The target was the head decoration protein from Acinetobacter.

Target sequence: MVKSYVKKQVTSDWLAEELDGNHRPSRENVIIAVDQSLVDGQVVSYNSNKEIQAYSGAVSEVAAGIYTGKSVTTDSSNTANGVIVARIAKVVAENLVFKDGLTAGQEAAALDDLAKINITLVRLAYLA

Starting nanobody (VHH), numbered sequentially along the chain: QVQLQESGGGLVQPGGSLRLSCAASGRTDGIRYGSWFRQAPGKEREFVATATWRLGYTFYADSVQGRFTVSRDNAKNTVYLQMNSLKPEDTAVYYCAIVERISRSYLLYYWGQGTQVTVSS

The two are predicted to dock like this:
Amino acid sequence: MVKSYVKKQVTSDWLAEELDGNHRPSRENVIIAVDQSLVDGQVVSYNSNKEIQAYSGAVSEVAAGIYTGKSVTTDSSNTANGVIVARIAKVVAENLVFKDGLTAGQEAAALDDLAKINITLVRLAYLA
Amino acid sequence: QVQLQESGGGLVQPGGSLRLSCAASGRTDGIRYGSWFRQAPGKEREFVATATWRLGYTFYADSVQGRFTVSRDNAKNTVYLQMNSLKPEDTAVYYCAIVERISRSYLLYYWGQGTQVTVSS
Repeated sequence: MVKSYVKKQVTSDWLAEELDGNHRPSRENVIIAVDQSLVDGQVVSYNSNKEIQAYSGAVSEVAAGIYTGKSVTTDSSNTANGVIVARIAKVVAENLVFKDGLTAGQEAAALDDLAKINITLVRLAYLA
Repeated sequence: QVQLQESGGGLVQPGGSLRLSCAASGRTDGIRYGSWFRQAPGKEREFVATATWRLGYTFYADSVQGRFTVSRDNAKNTVYLQMNSLKPEDTAVYYCAIVERISRSYLLYYWGQGTQVTVSS
């Protein structure tokens, strides 16, 4: 008999390791751009206003981090405050969330961008 | 729902090889990775190997690195564990585990029933 369990994704499902410290050195306080819908584990980039948007895989777009926290939606008029993991962390790549429609190549490019800011892949040691 | 079929266990002599299979069927379009765990009598279940579905990254426990190879066949929705140079300490029940993303916010974890691998002369 197959045993199965449904679990709401939380940060610990994709964030395996980050720098310790009272100030959360791996994390960055950010402004989330208008017209966004982000969930815990969403790969993100900065737009031209230095606000966070869902990574879209556009030419020259650079993945800047991973959104952490409860789901957030912004309308066309208002930004929101948020937190991303922006440096020096180990993540379970397959639990990251990407915008619908990205190719495998676009996802791999985002992971390469994250590796350049020392966000690297690790194994999932345990299944919850 | 995903359904798992594990196979390939058995009795083998030290130095021998076995290949385990874990075939996923049913609703399979959200599978993110497949993993193997094992549990020897009197011990905690331990990680053996993982293959990620879309990009094909692999990860191994130190105790099996270089001897075991995990792979997946996305067309068959199957994860494999090729076990070479088997040792008596590899004796355990081997469990397939699959993680599926069922929505942006929700994961579904599946465990197989396990298959016995016994390495002895």

All structures and binding outcomes described here were computed, not measured.

## Step 1: positions 54 and 109

The predicted effect of R to Y at position 54 with Y to R at position 109 was strongly unfavorable for binding. In the binder's CDR2, R54 had formed a salt bridge with target E107, which neutral tyrosine could not reproduce. In CDR3, Y109 had rested against target K7 and L127, so arginine there may have met a like charge. The variant could not be placed reliably, leaving both explanations tentative.

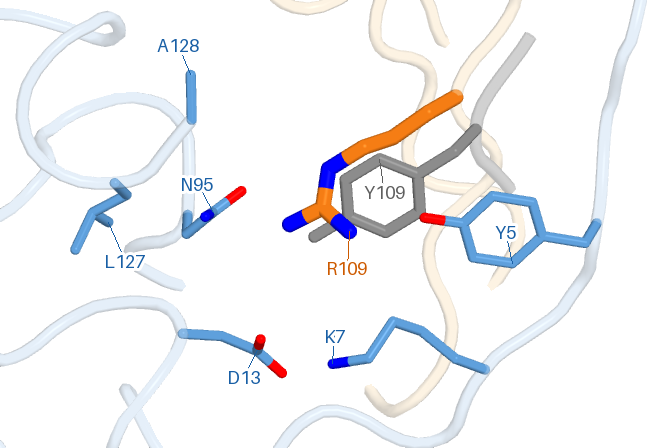
Y to R at position 109 near target Y5, K7 and L127, with the old side chain gray, the new one orange and target residues blue. Each close-up shows one of several predicted models, with close polar atoms joined by dashes; only those that persist from model to model count as bonds in the text.

## Step 2: positions 55, 106 and 110

For L to E at position 55, Y to L at 106 and Y to D at 110, the takeaway was that predicted binding deteriorated sharply. Binder L55 had touched target A104 and A108, Y106 had lain along target V6 to K8, and Y110 had covered target V2 and S4. No dependable structure emerged, but placing carboxylates against largely nonpolar surfaces was a plausible cost.

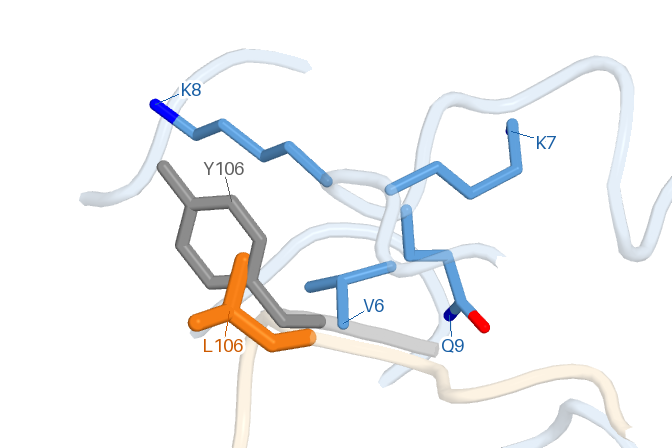
Y to L at position 106, beside target V6, K7, K8 and Q9.

## Step 3: positions 59 and 101

Computed against the baseline, F to D at position 59 with R to K at 101 came out strongly negative for binding. Binder F59 had leaned on target V122 and R123, while binder R101 had hydrogen-bonded to target Q9 and the N95 backbone. With the variant's placement uncertain, the contacts could not explain the loss.

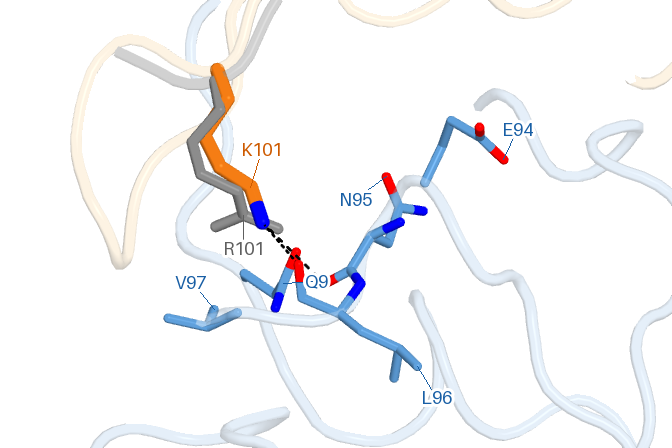
R to K at position 101, near target Q9, N95 and L96.

## Step 4: positions 104 and 107

Carrying R to N at position 104 and L to Y at 107, the binder was predicted to bind far worse than the baseline. Its R104 had hydrogen-bonded to target S37 and Q42 while lying across V39 and V97. Asparagine was probably too short to do both jobs, although no reliable complex confirmed this. Binder L107 had paired with target K7 through the backbone, which said little about side-chain preference.

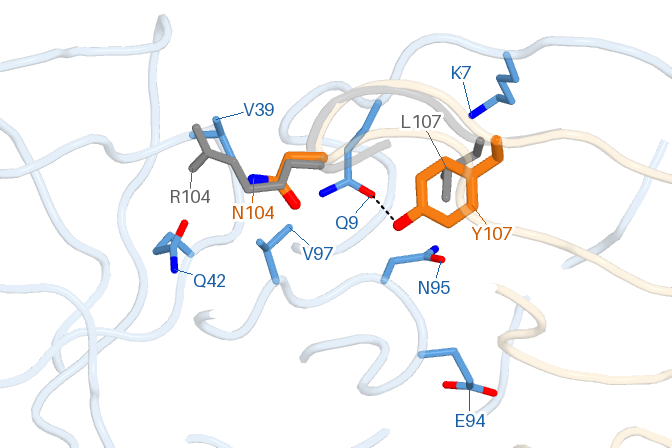
L to Y at position 107 and R to N at 104, with target K7, V39, Q42 and V97.

## Step 5: positions 55 and 107

Introduced together, L to D at position 55 and L to E at 107 severely compromised the modelled affinity. The binding geometry was left unresolved. Both replacements exchanged leucine for an acid, and at position 55 the neighboring target alanines would have offered little compensation for stripping water from a charge.

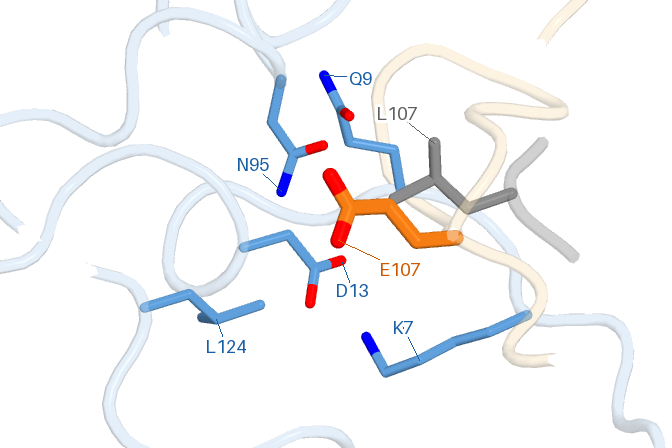
L to E at position 107, laid onto the earlier design's pose near target K7, Q9 and D13.

## Step 6: positions 54 and 107

According to the prediction, R to H at position 54 with L to F at 107 made the binder much worse at holding the target. Histidine, shorter and mostly neutral, was unlikely to preserve the salt bridge to target E107. Without a trustworthy structure, that cost could not be separated from the added bulk at binder position 107. The starting design remained the baseline.

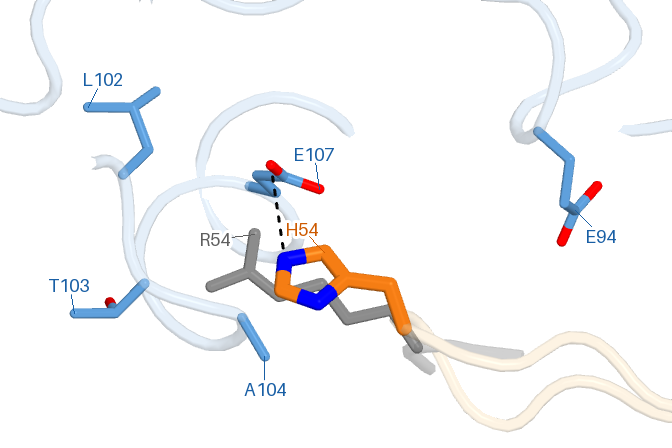
R to H at position 54, near target L102, A104 and E107.

## Step 7: positions 57, 58 and 108

The prediction for Y to R at position 57, T to I at 58 and L to V at 108 showed a favorable effect on binding. Binder Y57 had simply rested on target L121. Arginine kept that contact and added a salt bridge to target E94 and a hydrogen bond to the V122 backbone, suiting a site with both nonpolar and acidic groups.

Binder position 58 made no lasting contact before or after, and V108 retained target V6 while giving up Y5. Elsewhere, the binder's Y60 backbone gained a bond to target R123, and its R32 lost one to the target E94 backbone. R57 offered the likeliest explanation, though it was not isolated. All three replacements entered the baseline.

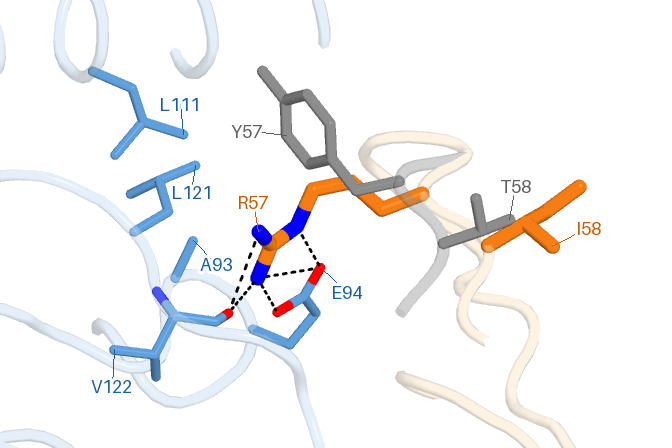
Y to R at position 57 and T to I at 58, with target E94, L121 and V122.

## Step 8: positions 107 and 110

The upshot of L to N at position 107 with Y to T at 110 was a steep fall in predicted binding. Both sat in the CDR3 stretch that had paired with the target's N-terminal strand. Removing nonpolar surface may have loosened that pairing, but the modelled arrangement was too uncertain to tell.

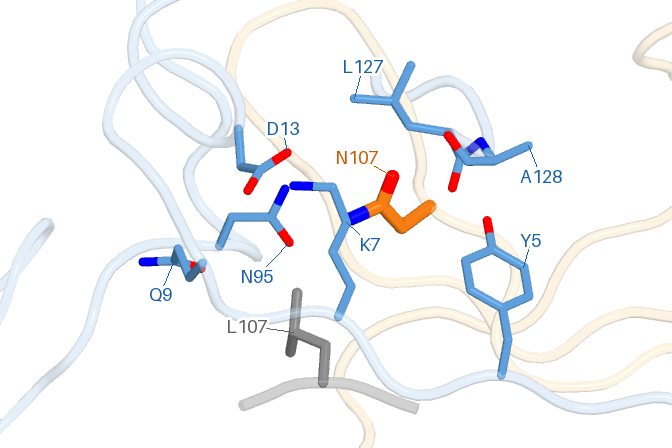
L to N at position 107, superimposed on the earlier design's pose near target K7, Q9 and N95.

## Step 9: positions 101 and 107

Compared with the baseline, R to K at position 101 with L to N at 107 was computed to be negative for binding. Lysine lost arginine's hydrogen bonds to target Q9 and N95 and only grazed L96 and V97. Binder N107 kept the backbone bond to target K7. Farther away, binder R57 lost its bonds to target E94 and V122, so the cost may have been spread across the interface.

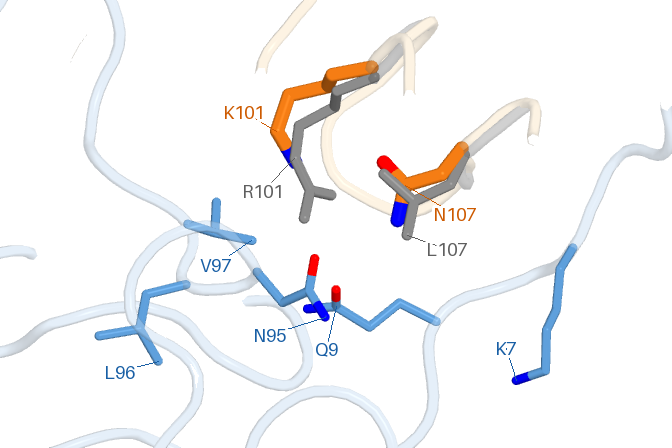
L to N at position 107 and R to K at 101, with target K7, Q9 and N95.

## Step 10: positions 33, 105 and 107

With Y to F at position 33, S to Y at 105 and L to Q at 107, the binder was expected to bind far worse than the baseline. Its Y33, in CDR1, had touched target E94 and L124, while its S105 and L107 had made backbone bonds to target Q9 and K7. A bulky tyrosine might have disturbed this pairing, though no credible complex was available to check.

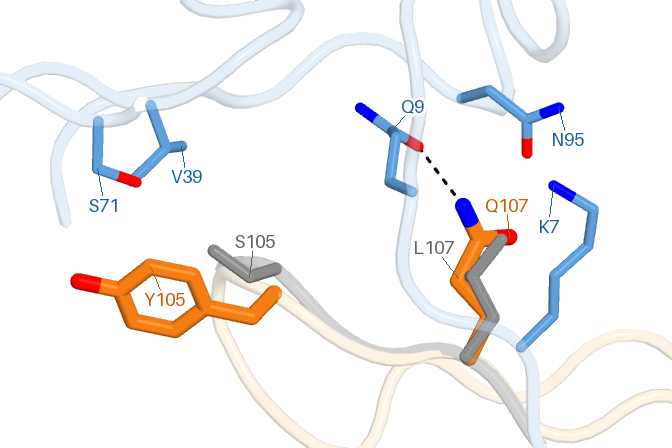
S to Y at position 105 and L to Q at 107, with target K7, Q9 and V39.

## Step 11: positions 57 and 104

Placed in the binder, R to H at position 57 and R to S at 104 lowered the predicted affinity. Histidine still touched target L121 but lost the bonds to E94 and V122. Serine still touched target V39 but no longer reached S37, Q42 or V97. Both sites appeared to reward a long side chain ending in hydrogen-bond donors.

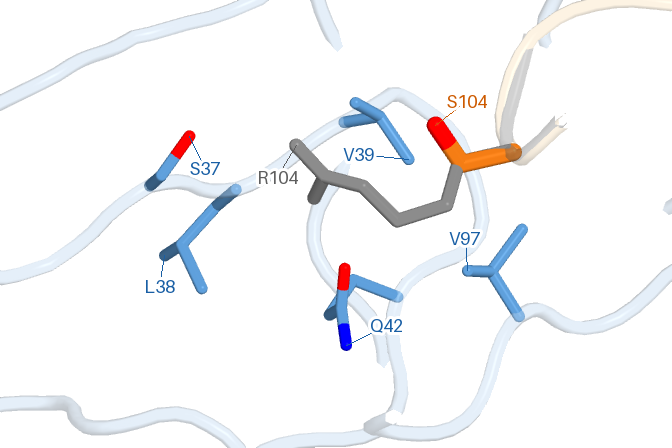
R to S at position 104, near target S37, V39, Q42 and V97.

## Step 12: positions 59 and 110

By the calculation, F to D at position 59 with Y to T at 110 made the binder better at holding the target. Aspartate stayed against target R123 and L124, adding a salt bridge to the former and a hydrogen bond to the latter's backbone. Threonine exchanged tyrosine's packing against target V2 and S4 for a hydrogen bond to S4.

Both replacements joined the baseline. Each had appeared in a much poorer variant, in steps 3 and 8 respectively, showing why a losing combination could not condemn its individual members.

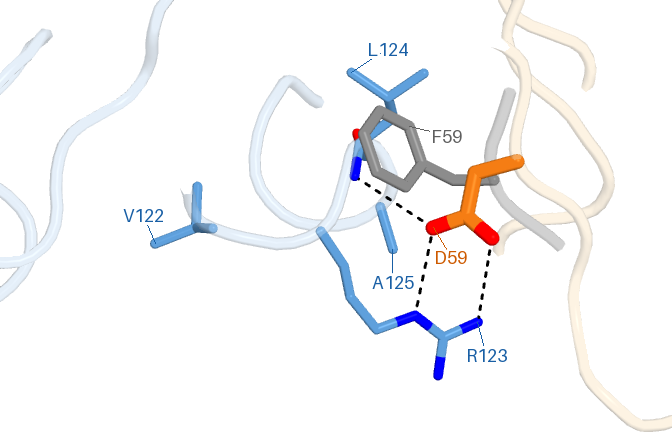
F to D at position 59, beside target V122, R123, L124 and A125.

## Step 13: positions 101 and 109

For R to K at position 101 with Y to W at 109, the computed effect on binding was highly unfavorable. Lysine may again have lost the bonds to target Q9 and N95, and the larger tryptophan may have strained the backbone pairing with target Y5. The variant's position on the target was too doubtful to test either idea.

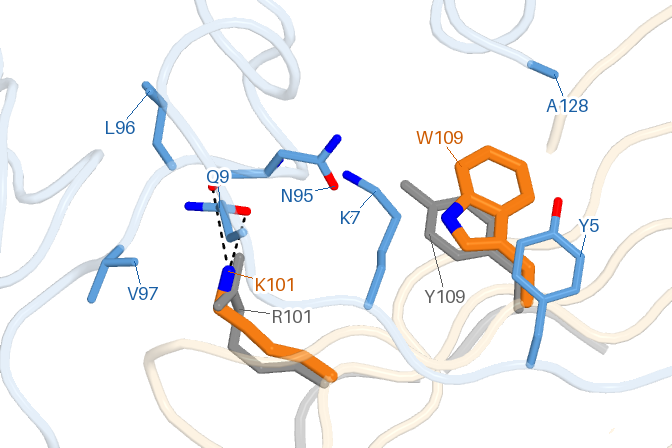
Y to W at position 109 and R to K at 101, with target Y5, K7, Q9 and N95.

## Step 14: positions 101 and 110

The verdict on R to H at position 101 with T to D at 110 was that modelled binding weakened greatly. No convincing complex resulted. Histidine lacked arginine's reach toward target Q9 and N95, while aspartate put a charge where a hydroxyl had bonded to target S4. Either could have contributed.

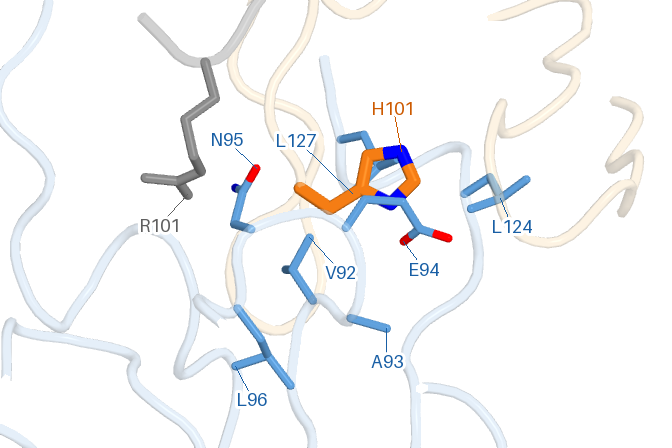
R to H at position 101, overlaid on the earlier design's pose near target E94, N95 and L96.

## Step 15: positions 101 and 107

Set against the baseline, R to M at position 101 with L to F at 107 gave a strongly negative binding prediction. Methionine could not donate arginine's hydrogen bonds, and phenylalanine added a rigid ring beside the pairing with target K7. With no reliable geometry, the cause stayed open.

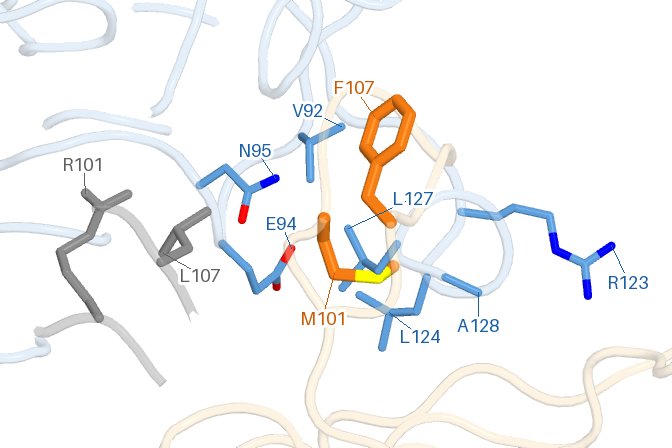
R to M at position 101 and L to F at 107, laid onto the earlier design's pose near target E94, N95 and L124.

## Step 16: positions 33 and 99

Bearing Y to K at position 33 and V to L at 99, the binder was predicted to bind better than the baseline. Its Y33 had rested on target E94 and L127, whereas lysine merely brushed L127. Binder V99 had made no persistent contact, and leucine only just reached target N95.

These local contacts did not explain the gain. Small adjustments elsewhere may have helped, as binder L55 now met target A108 and binder W111 met target Y5, although other contacts were lost. Both replacements were carried forward.

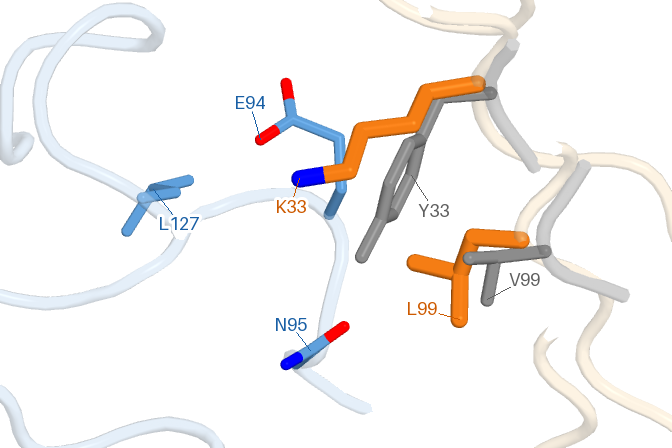
Y to K at position 33 and V to L at 99, with target E94, N95 and L127.

## Step 17: positions 57 and 109

Once introduced, R to S at position 57 and Y to F at 109 reduced the expected affinity. Serine gave up the bonds to target E94 and V122 and the contact with L121, scarcely reaching L124. Binder F109 preserved the backbone bond to target Y5. As in step 11, losing R57 was a likely cost, though it was not tested alone.

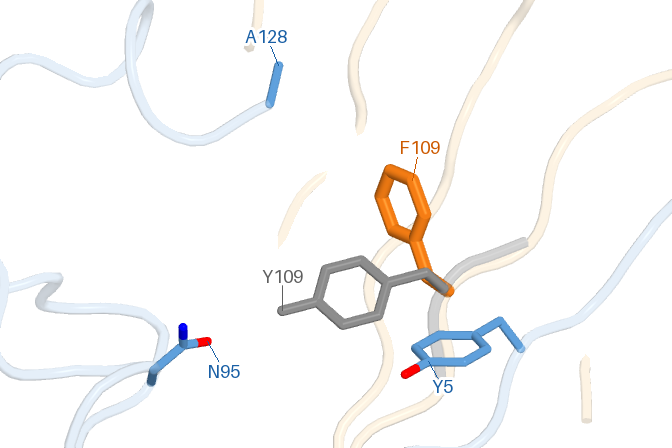
Y to F at position 109, near target Y5, N95 and A128.

## Step 18: positions 50 and 101

In the prediction, T to G at position 50 with R to I at 101 left the binder about as good at holding the target. Glycine nearly lost threonine's contact with target L124, and isoleucine lay against target N95 without arginine's hydrogen bonds. New contacts may have compensated, including binder R32 with the target L96 backbone and binder F47 with target L124. R101 was therefore dispensable in this setting, but the baseline stayed unchanged.

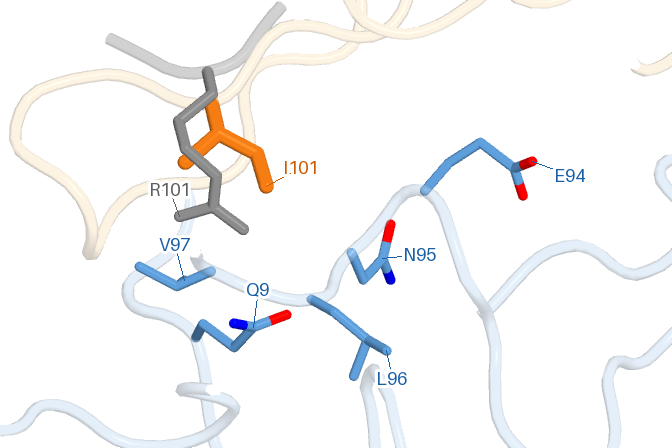
R to I at position 101, near target Q9, E94 and N95.

## The resulting design

The best design came from step 16 and was predicted to bind far better than the start. It carried Y to K at position 33, Y to R at 57, T to I at 58, F to D at 59, V to L at 99, L to V at 108 and Y to T at 110.

Final sequence: QVQLQESGGGLVQPGGSLRLSCAASGRTDGIRKGSWFRQAPGKEREFVATATWRLGRIDYADSVQGRFTVSRDNAKNTVYLQMNSLKPEDTAVYYCAILERISRSYLVYTWGQGTQVTVSS

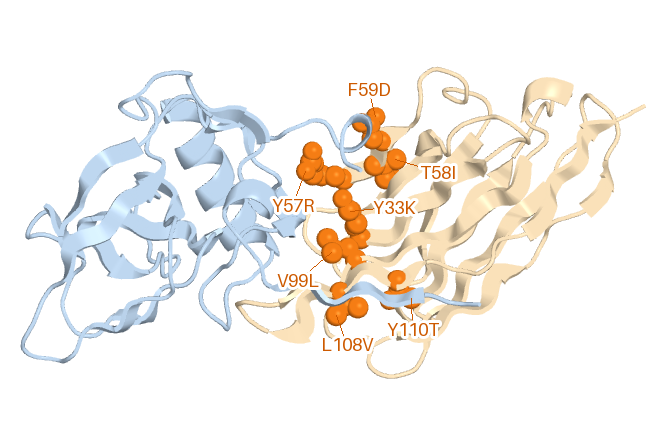
The whole final complex, with the target pale blue, the binder pale orange and side chains differing from the start as orange spheres.

## What the predictions favored

The predictions favored a CDR3 whose backbone, through binder positions 105, 107, 109 and the adjoining W111, paired with target Q9, K7, Y5 and K3. Between these, the best design had an aromatic residue at 106, a small nonpolar one at 108 and a hydroxyl at 110. Binder R104 supplied the length and donors to reach target S37 and Q42.

In CDR2, they favored complementary charges: binder R54 facing target E107, R57 facing target E94, and D59 facing target R123. Nonpolar binder L55 suited target A108 and L111.

They argued against shortening the binder's arginines at 54, 57 and 104, placing acids at 55 or 110, and replacing L107 or Y109. Arginine was the safest choice at 101, although isoleucine was tolerated alongside G50. Because replacements always came in groups, each of these preferences remained an inference.